# Fitting a helical minibinder to YjbR

The site on the YjbR protein poses a mixed chemical problem. Its strands display arginines, which are positively charged and costly to strip of water, while nearby loops expose large hydrophobic side chains, including tryptophans. A 67-residue minibinder has to accommodate both kinds of surface at once.

Target sequence: MSEPADVPPEILGRLRAICRGLPETYEEPAWIGVRWRVRSRTVAHVYVPDLERNPAYARHAVGGEAPTVITFRVPAADLLGLTAAGFPYLRAPWGANVAAAVLGEHTDWDEIAELLTDSYGEQAPKFLAARVTPGGAPRPAV

Starting binder: SEEERRARVAIPKEKKQAAMERLPIVQEQYAEAKGRDEALAEEVKGQVLDTESSITDYAQDIYLLEN

Folding the sequences together gives this model.
Amino acid sequence: MSEPADVPPEILGRLRAICRGLPETYEEPAWIGVRWRVRSRTVAHVYVPDLERNPAYARHAVGGEAPTVITFRVPAADLLGLTAAGFPYLRAPWGANVAAAVLGEHTDWDEIAELLTDSYGEQAPKFLAARVTPGGAPRPAV
Amino acid sequence: SEEERRARVAIPKEKKQAAMERLPIVQEQYAEAKGRDEALAEEVKGQVLDTESSITDYAQDIYLLEN
């Protein structure tokens, strides 16, 4: 059951384009879905949950299809504000500084790019994070 | 199969446990280096962050594989 459902190709293509702009970021398969990492730290993880195993995701299904979900890192100060905005954002139950977003036709890809760039800034060594331009994507103040 | 699922999830569970045991060790090394050897402290802080990221990855894998 390691990959019962593939991430939709359109979504994967969008994520790959974003991650190409993040220095030394690489893609690897996870047990479920795909990760992007820098050195030994994860920037993002995209997956399609098995709704029989993870029924909590069923509330986010559209037309009976399991949602595509991405997780990424946020500072604790930003997590509450991001998840309080509601759909498509939610808190990941397995990590203190992990946020999740449901991806699909509704997705604001500029906003996802900003969030993944911020996650990269949290995870990358300082010298690599500095290579992302100083005026990078705006961050929520909260 | 149930047996195959249990075998698959055992791997990230074992890795998570090992990382959980390593975390306080590298945290103590960071605390000892901080304020005395800035270059070493920065290196060990990287090891703390690596360990924390791994624990999160294993926990996510366990969650998605188990339920």

All structures here are computed, and every binding outcome is judged from the modelled interface rather than measured. Each mutant is made from the baseline, meaning the best design so far, and is compared with it.

## The hydrophobic patch and neighbouring arginines

If we swap in R8→Y, L64→Y and E66→N, is the binder predicted to hold the target any differently?

Result: Yes, it is predicted to lose much of its hold, and the baseline stays. Originally, binder R8 lies against target W31, binder L64 nestles against target I32 and Y47, and binder E66 grazes target R53. The mutant cannot be placed reliably, so its contacts are unknown. Tyrosine may be too long and polar for the leucine's space, but any of the mutations could contribute.

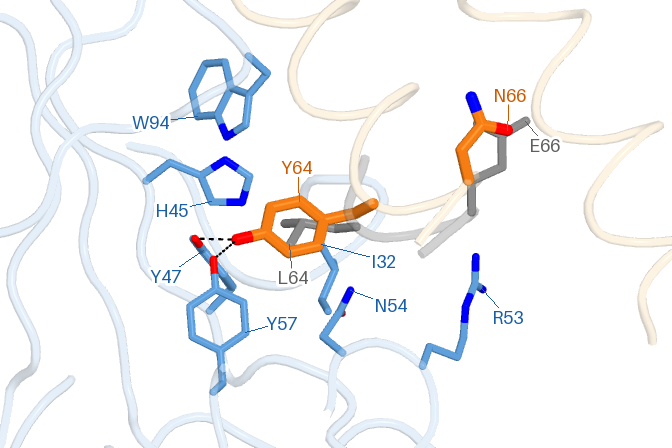
L64→Y and E66→N near target I32, Y47 and R53, with old side chains gray, new ones orange and target residues blue. In every panel, a dashed line is a polar contact in that particular model; some don't hold up in repeat predictions, and the text doesn't count them.

Would a mutant with L49→E, D57→S and L64→V be expected to bind better or worse than the baseline?

Result: Far worse in the prediction, with no dependable bound arrangement, so it is dropped. In the baseline, binder L49 rests on target R41, while binder D57 forms salt bridges with target R35 and R73 and a hydrogen bond with target T42. Serine cannot supply that charge, and valine at binder position 64 has less reach than leucine. Both losses are plausible causes.

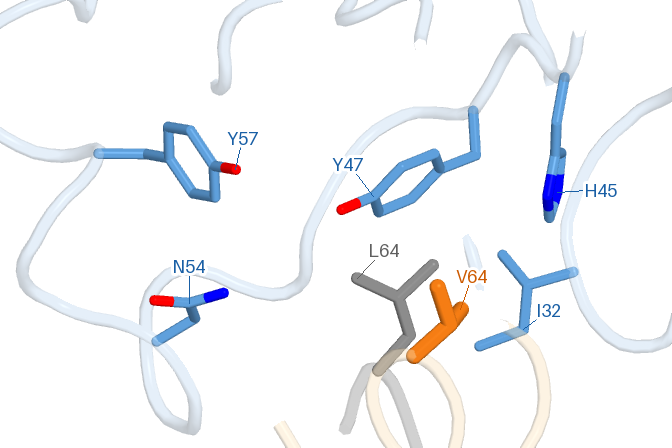
L64→V beside target I32, H45 and Y47.

Would the S53→D mutant outcompete the baseline for the target?

Result: Yes, plausibly: predicted binding improves, and this becomes the baseline. The binder's serine already lies against target R41 and hydrogen-bonds to the backbone of target T42. Aspartate keeps both contacts, adding a salt bridge to target R73 and a hydrogen bond to target Q123. Elsewhere, binder Q60 settles against target T71, while binder D57 lets go of target R35. A short carboxylate seems well suited to this cluster of positive charges and hydrogen-bond donors.

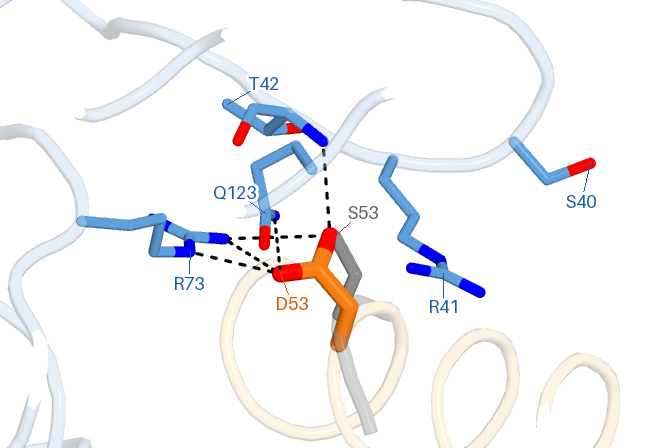
S53→D among target R41, T42, R73 and Q123.

Does R8→K make the modelled binder bind better?

Result: No, predicted binding stays about the same, and the baseline keeps R8. Lysine lies against target W31 just as arginine does. Either offers a long aliphatic stem and a positive tip, both compatible with an aromatic ring, so the guanidinium group itself appears dispensable.

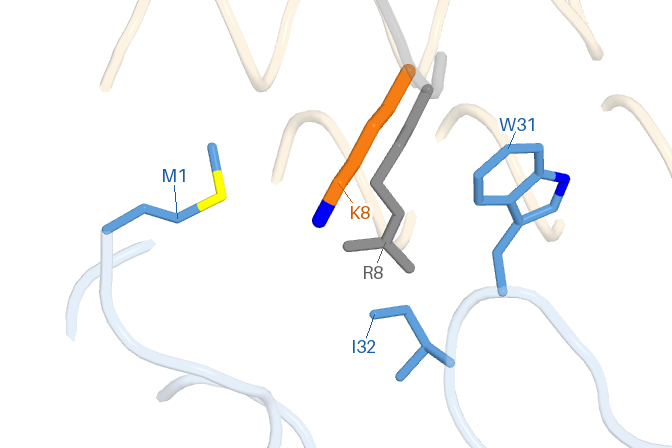
R8→K beside target W31 and I32.

## Around target R41 and the tryptophan loops

How would binding shift if the binder took on P12→L, L49→W and A59→V?

Result: It is predicted to weaken sharply, and the mutations are discarded. Binder L12 retains the proline's contact with target W31. Binder W49 keeps target R41 and reaches target E122 and Q123, while binder V59 presses more closely on target W94 than alanine did. Despite further gains elsewhere, binder I11 loses target W31 and binder L64 loses target I32. These contacts do not readily explain so large a drop.

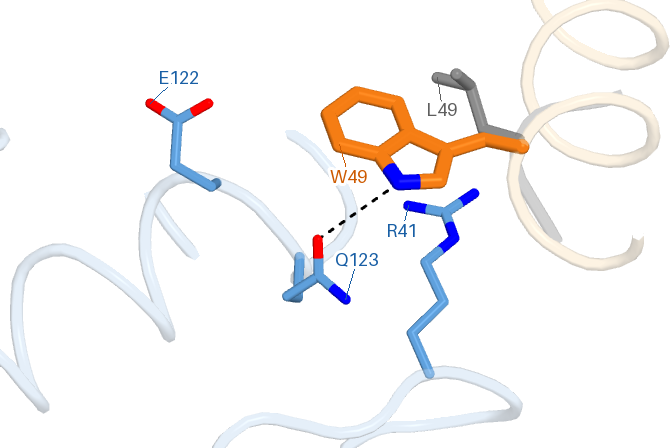
L49→W beside target R41, E122 and Q123.

If we introduce T56→I, Q60→Y and L64→F, does the binder's expected grip change?

Result: Yes, its predicted grip is far weaker, with no trustworthy placement, so the baseline stands. Binder T56 only skims target R73, W94 and V98, but binder Q60 fits against target H45, T71 and W94 and hydrogen-bonds to each. A rigid tyrosine is unlikely to reproduce the amide's arrangement of donor and acceptor. Phenylalanine might also crowd target I32 and Y47, and the effects cannot be separated.

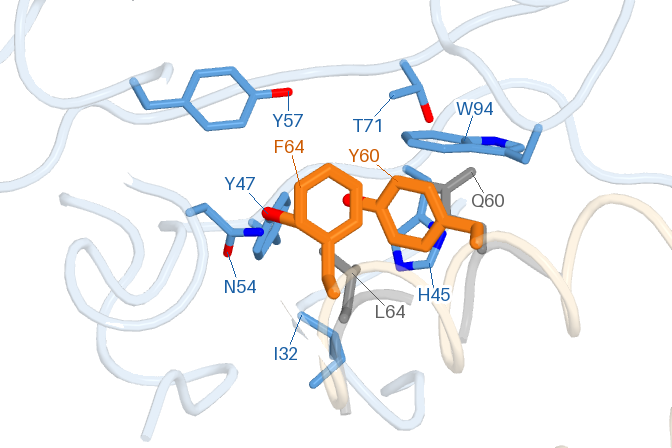
Q60→Y and L64→F among target I32, H45, Y47, T71 and W94.

Would R8→F, T56→D and L65→W together bind better or worse than the baseline?

Result: Much worse, according to the prediction, and none is kept. Binder F8 still meets target W31. Binder L65 touched both target W31 and I32, whereas the tryptophan retains only the isoleucine. Binder D56 brushes target R73 and W94 without forming a salt bridge. An uncompensated charge or poorer hydrophobic fit could be responsible, though the contact changes are modest for such a loss.

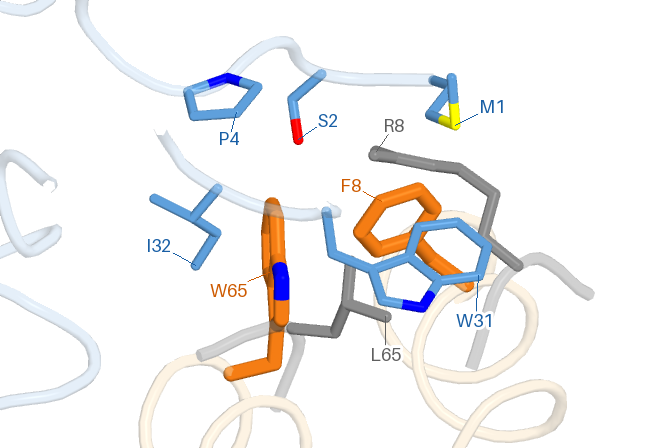
L65→W and R8→F around target W31 and I32.

Would the L49→F mutant outcompete the baseline?

Result: Plausibly not; they look evenly matched in predicted binding, so L49 stays. The ring preserves contact with target R41 and extends to target E122 and Q123. Binder N67 also settles against target N54, while binder D50 slips off target S40. Covering more surface from position 49 apparently brings no net benefit.

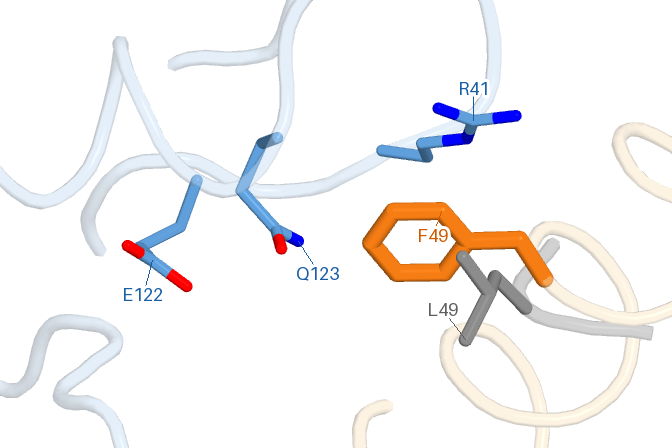
L49→F beside target R41, E122 and Q123.

Do S1→G, P12→I and G46→S make the binder bind better?

Result: Yes, predicted binding goes up, and all three enter the baseline. Binder G46 could hydrogen-bond to target R41 only through its backbone, whereas serine also offers a hydroxyl. Binder I12 puts a branched hydrocarbon against target W31 in place of proline, and binder G1 just reaches target M1. Binder D57 regains target R35 and the backbone of binder Y63 bonds to target N54, although binder I11 and L64 lose target W31 and I32, respectively. Serine and isoleucine are both reasonable contributors, but neither is tested alone.

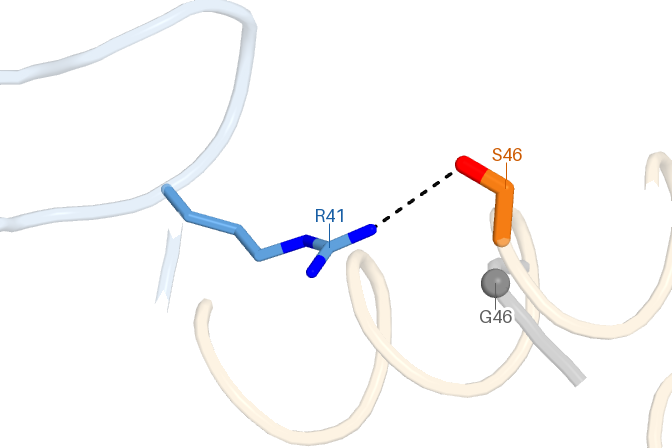
G46→S beside target R41.

## The rim and the binder's outer surface

How would binding shift with R8→K, E32→Q and L49→H?

Result: It is not expected to shift, and the baseline is unchanged. Binder K8 keeps target W31, and binder position 32 makes no lasting contact in either form. Where leucine simply rested on target R41, binder H49 touches and hydrogen-bonds to both target R41 and Q123. Those bonds may merely repay the cost of displacing water.

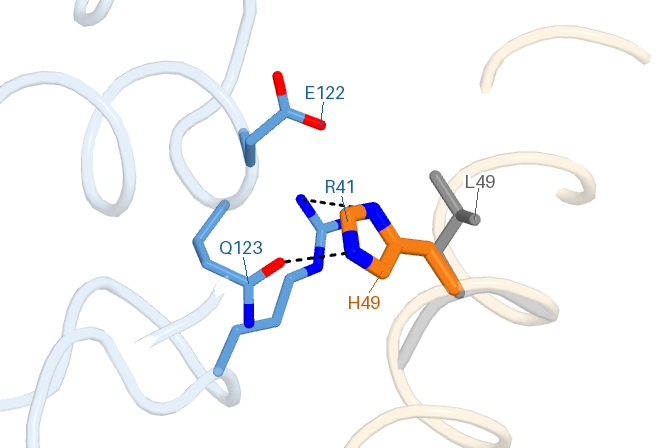
L49→H beside target R41, E122 and Q123.

If we swap in E14→G, does the binder hold on any differently?

Result: Not really; its computed hold is as before, and E14 remains. This position in the binder's first helix has no persistent target contact with either residue. Glycine generally destabilizes helices, but no such cost shows in this comparison.

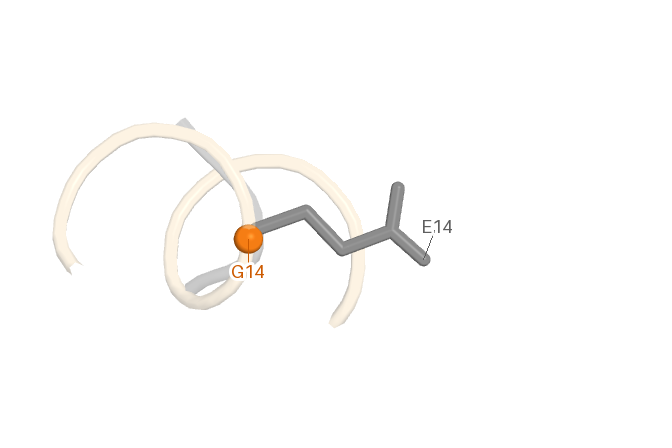
E14→G, with no target residue close enough to be drawn.

Would a mutant carrying R8→K, V26→L and A39→E bind better or worse than the baseline?

Result: Neither; predicted binding is about the same, and the mutant is set aside. Lysine again substitutes for arginine against target W31. Binder positions 26 and 39, in the first and second helices, do not steadily engage the target before or after, which probably explains their tolerance.

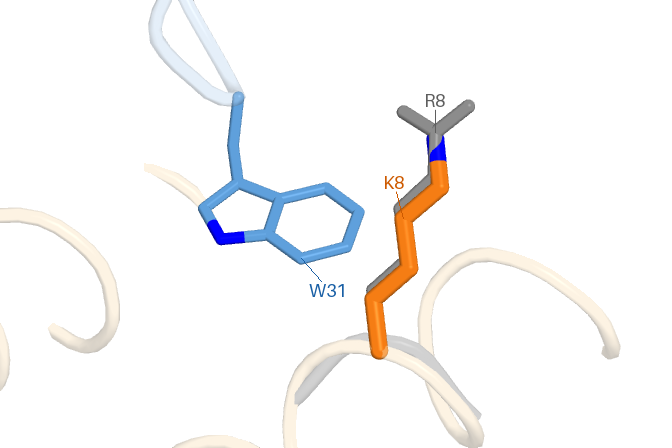
R8→K beside target W31.

## The R41, R73 and Q123 cluster on the target

Would a mutant with D50→L, D53→E and L64→V outcompete the baseline?

Result: No, it is predicted to lose by a wide margin and is not kept. Binder L50 still touches target S40 but forfeits the aspartate's salt bridge to target R41. Binder E53 keeps its predecessor's partners and adds its own bridge to that arginine, while binder V64 meets target I32 as well as Y47. However, hydrogen bonds from binder S46, Q60 and Y63 to target R41, W94 and N54, respectively, disappear. Losses spread along the helix suggest that it seats less well, without identifying which mutation is responsible.

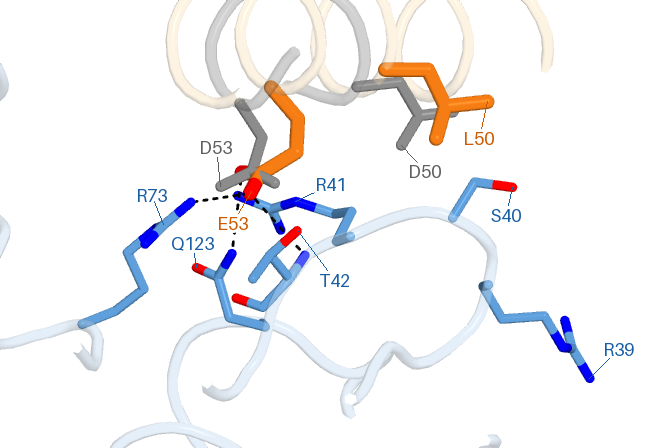
D53→E and D50→L among target S40, R41, T42, R73 and Q123.

Do R8→K, K15→M and D53→S improve binding?

Result: No, the mutant is predicted to bind worse, so the baseline holds. Returning binder position 53 to serine removes the salt bridge to target R73 and the hydrogen bond to target Q123. Binder K8 keeps target W31 and was neutral alone, and binder position 15 stays off the interface. The lost carboxylate is therefore the likely cause, mirroring the earlier gain from S53→D.

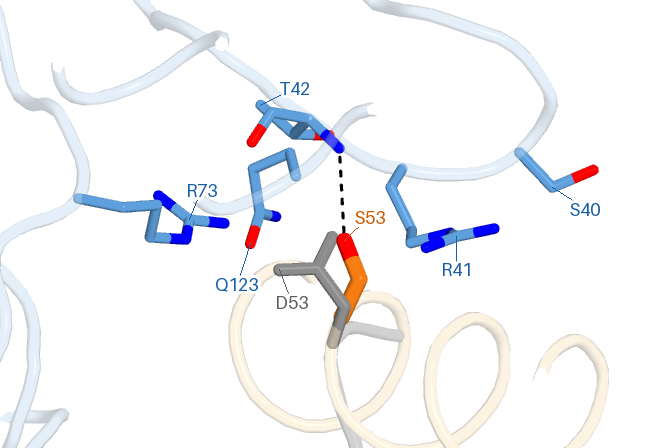
D53→S among target R41, T42, R73 and Q123.

How would binding shift if the binder took on L49→H alone?

Result: By the prediction, it would probably not shift, and the baseline keeps leucine. Histidine again adds hydrogen bonds to target R41 and Q123, while binder D57 lies less closely against target R35. Leucine, phenylalanine and histidine thus appear roughly interchangeable here, despite their different contacts.

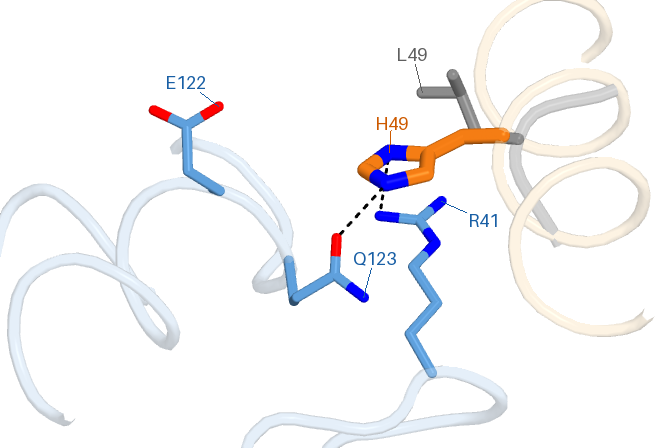
L49→H near target R41, E122 and Q123.

If we introduce E2→I, D50→W and D53→K, does the binder hold the target any differently?

Result: Yes, its predicted hold falls steeply, leaving no credible bound arrangement, and the mutant is rejected. Each mutation removes a salt bridge: binder E2 pairs with target R53, binder D50 with target R41, and binder D53 with target R73. Lysine also brings positive charge toward the arginines. Lost charge complementarity is a natural explanation, although each mutation's share is unknown.

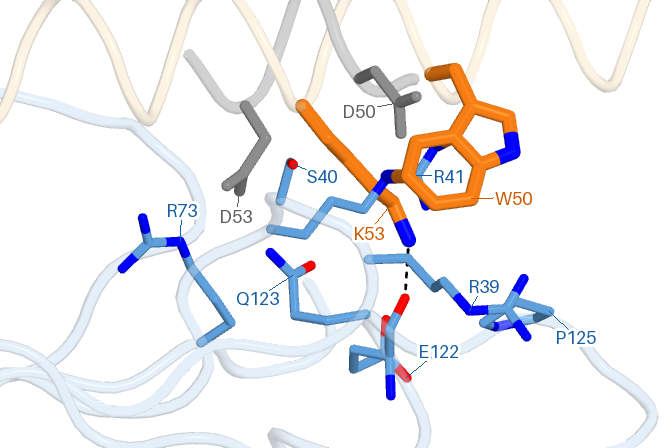
D53→K and D50→W near target S40, R41, R73 and Q123.

## Along the binder's second helix

Would L49→H, S54→A and E66→G together bind better or worse than the baseline?

Result: Better, in the prediction, and all three are carried forward. Binder H49 makes its familiar bonds to target R41 and Q123. Binder position 54 still has no regular partner, and binder G66 grazes target R53 as glutamate did. Binder Y63 now leans on target N54 and binder L64 recovers target I32, while binder D57 releases target R35. Since histidine alone was neutral, the gain probably involves the other mutations or the combination. Alanine may steady the helix, and glycine may let its end settle.

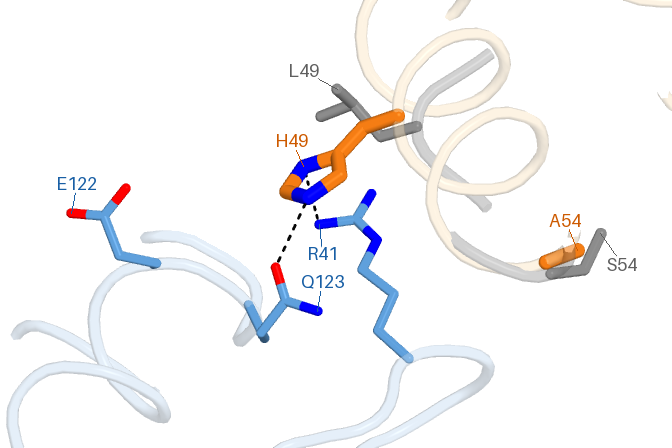
L49→H and S54→A with target R41, E122 and Q123.

Would a mutant with D57→P, A59→S and L64→P outcompete the baseline?

Result: No, it is expected to lose heavily; it cannot be positioned with confidence and is discarded. The mutations remove the binder D57 carboxylate, which engages target T42 and R73, and the binder L64 side chain, which meets target I32 and Y47. Proline also lacks the backbone hydrogen that a helix needs, so the main binding helix may distort. Binder A59 only skims target W94, making serine a less likely culprit.

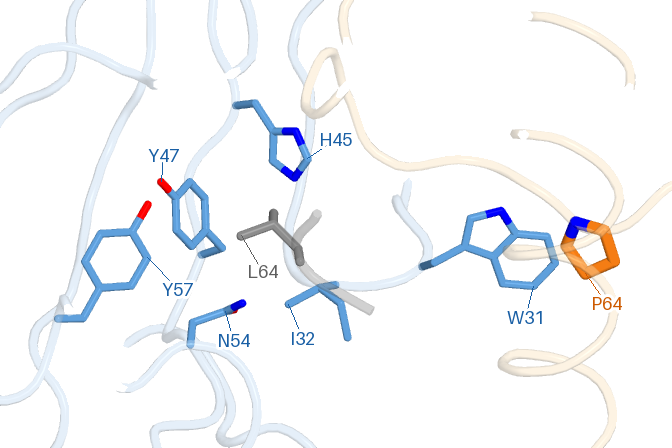
L64→P near target I32 and Y47, with the mutant laid onto the earlier design's pose.

Do I12→V, E42→H and A59→M make the binder bind better?

Result: No, modelled binding stays about the same, and the baseline is retained. Binder V12 keeps target W31, binder H42 gives up the glutamate's faint contact with target K126, and binder M59 lies more fully against target W94 than alanine did. These changes may be individually minor or may offset one another.

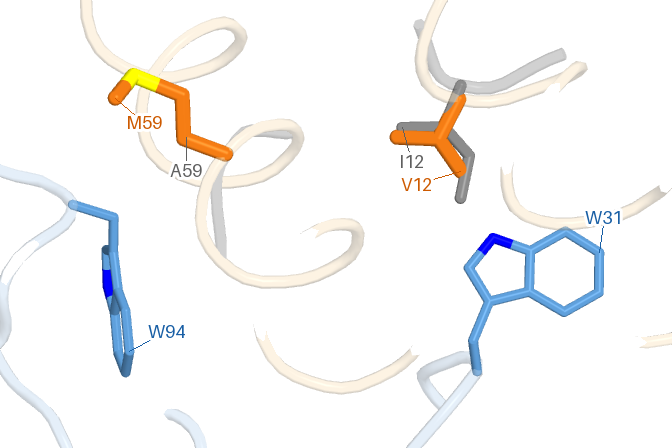
I12→V and A59→M with target W31 and W94.

## The whole interface

The best design combines S1→G, P12→I, G46→S, L49→H, S53→D, S54→A and E66→G. It is predicted to bind far better than the starting binder, and its interface is modelled with confidence.

Final binder: GEEERRARVAIIKEKKQAAMERLPIVQEQYAEAKGRDEALAEEVKSQVHDTEDAITDYAQDIYLLGN

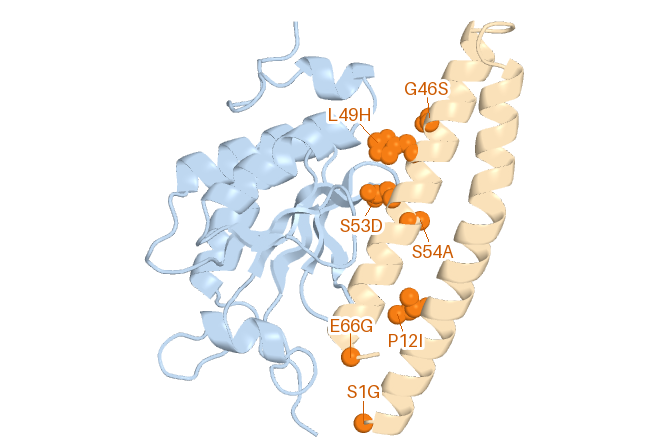
The final complex, with the target pale blue, the binder pale orange and side chains that differ from the start as orange spheres.

The predictions favor a helix that presents an acidic stripe to the target's arginines: binder D50 for target R41, binder D53 and D57 for target R73, and binder D61 for target R35. Aspartate at binder position 53 has the clearest support, since it improves predicted binding on its own. Beside this stripe, the amide of binder Q60 links target H45, T71 and W94, and the small hydroxyl of binder S46 meets target R41.

For the hydrophobic surfaces, the favored design sets binder Y63 against target P93 and W94, and binder L64 and L65 across target W31, I32 and Y47. Binder position 8 accepts arginine or lysine, position 12 isoleucine or valine, and position 49 leucine, phenylalanine or histidine.

The predictions argue against removing or reversing the acidic stripe's charges, putting proline in the binding helix, or replacing binder Q60, L64 or L65 with bulky aromatics. Every mutant that replaces binder L64 fares far worse, although these warnings rest on combined mutations. Extra contacts alone are a poor guide: the best-supported gain in predicted binding comes from a short side chain whose charge and hydrogen bonding match its surroundings.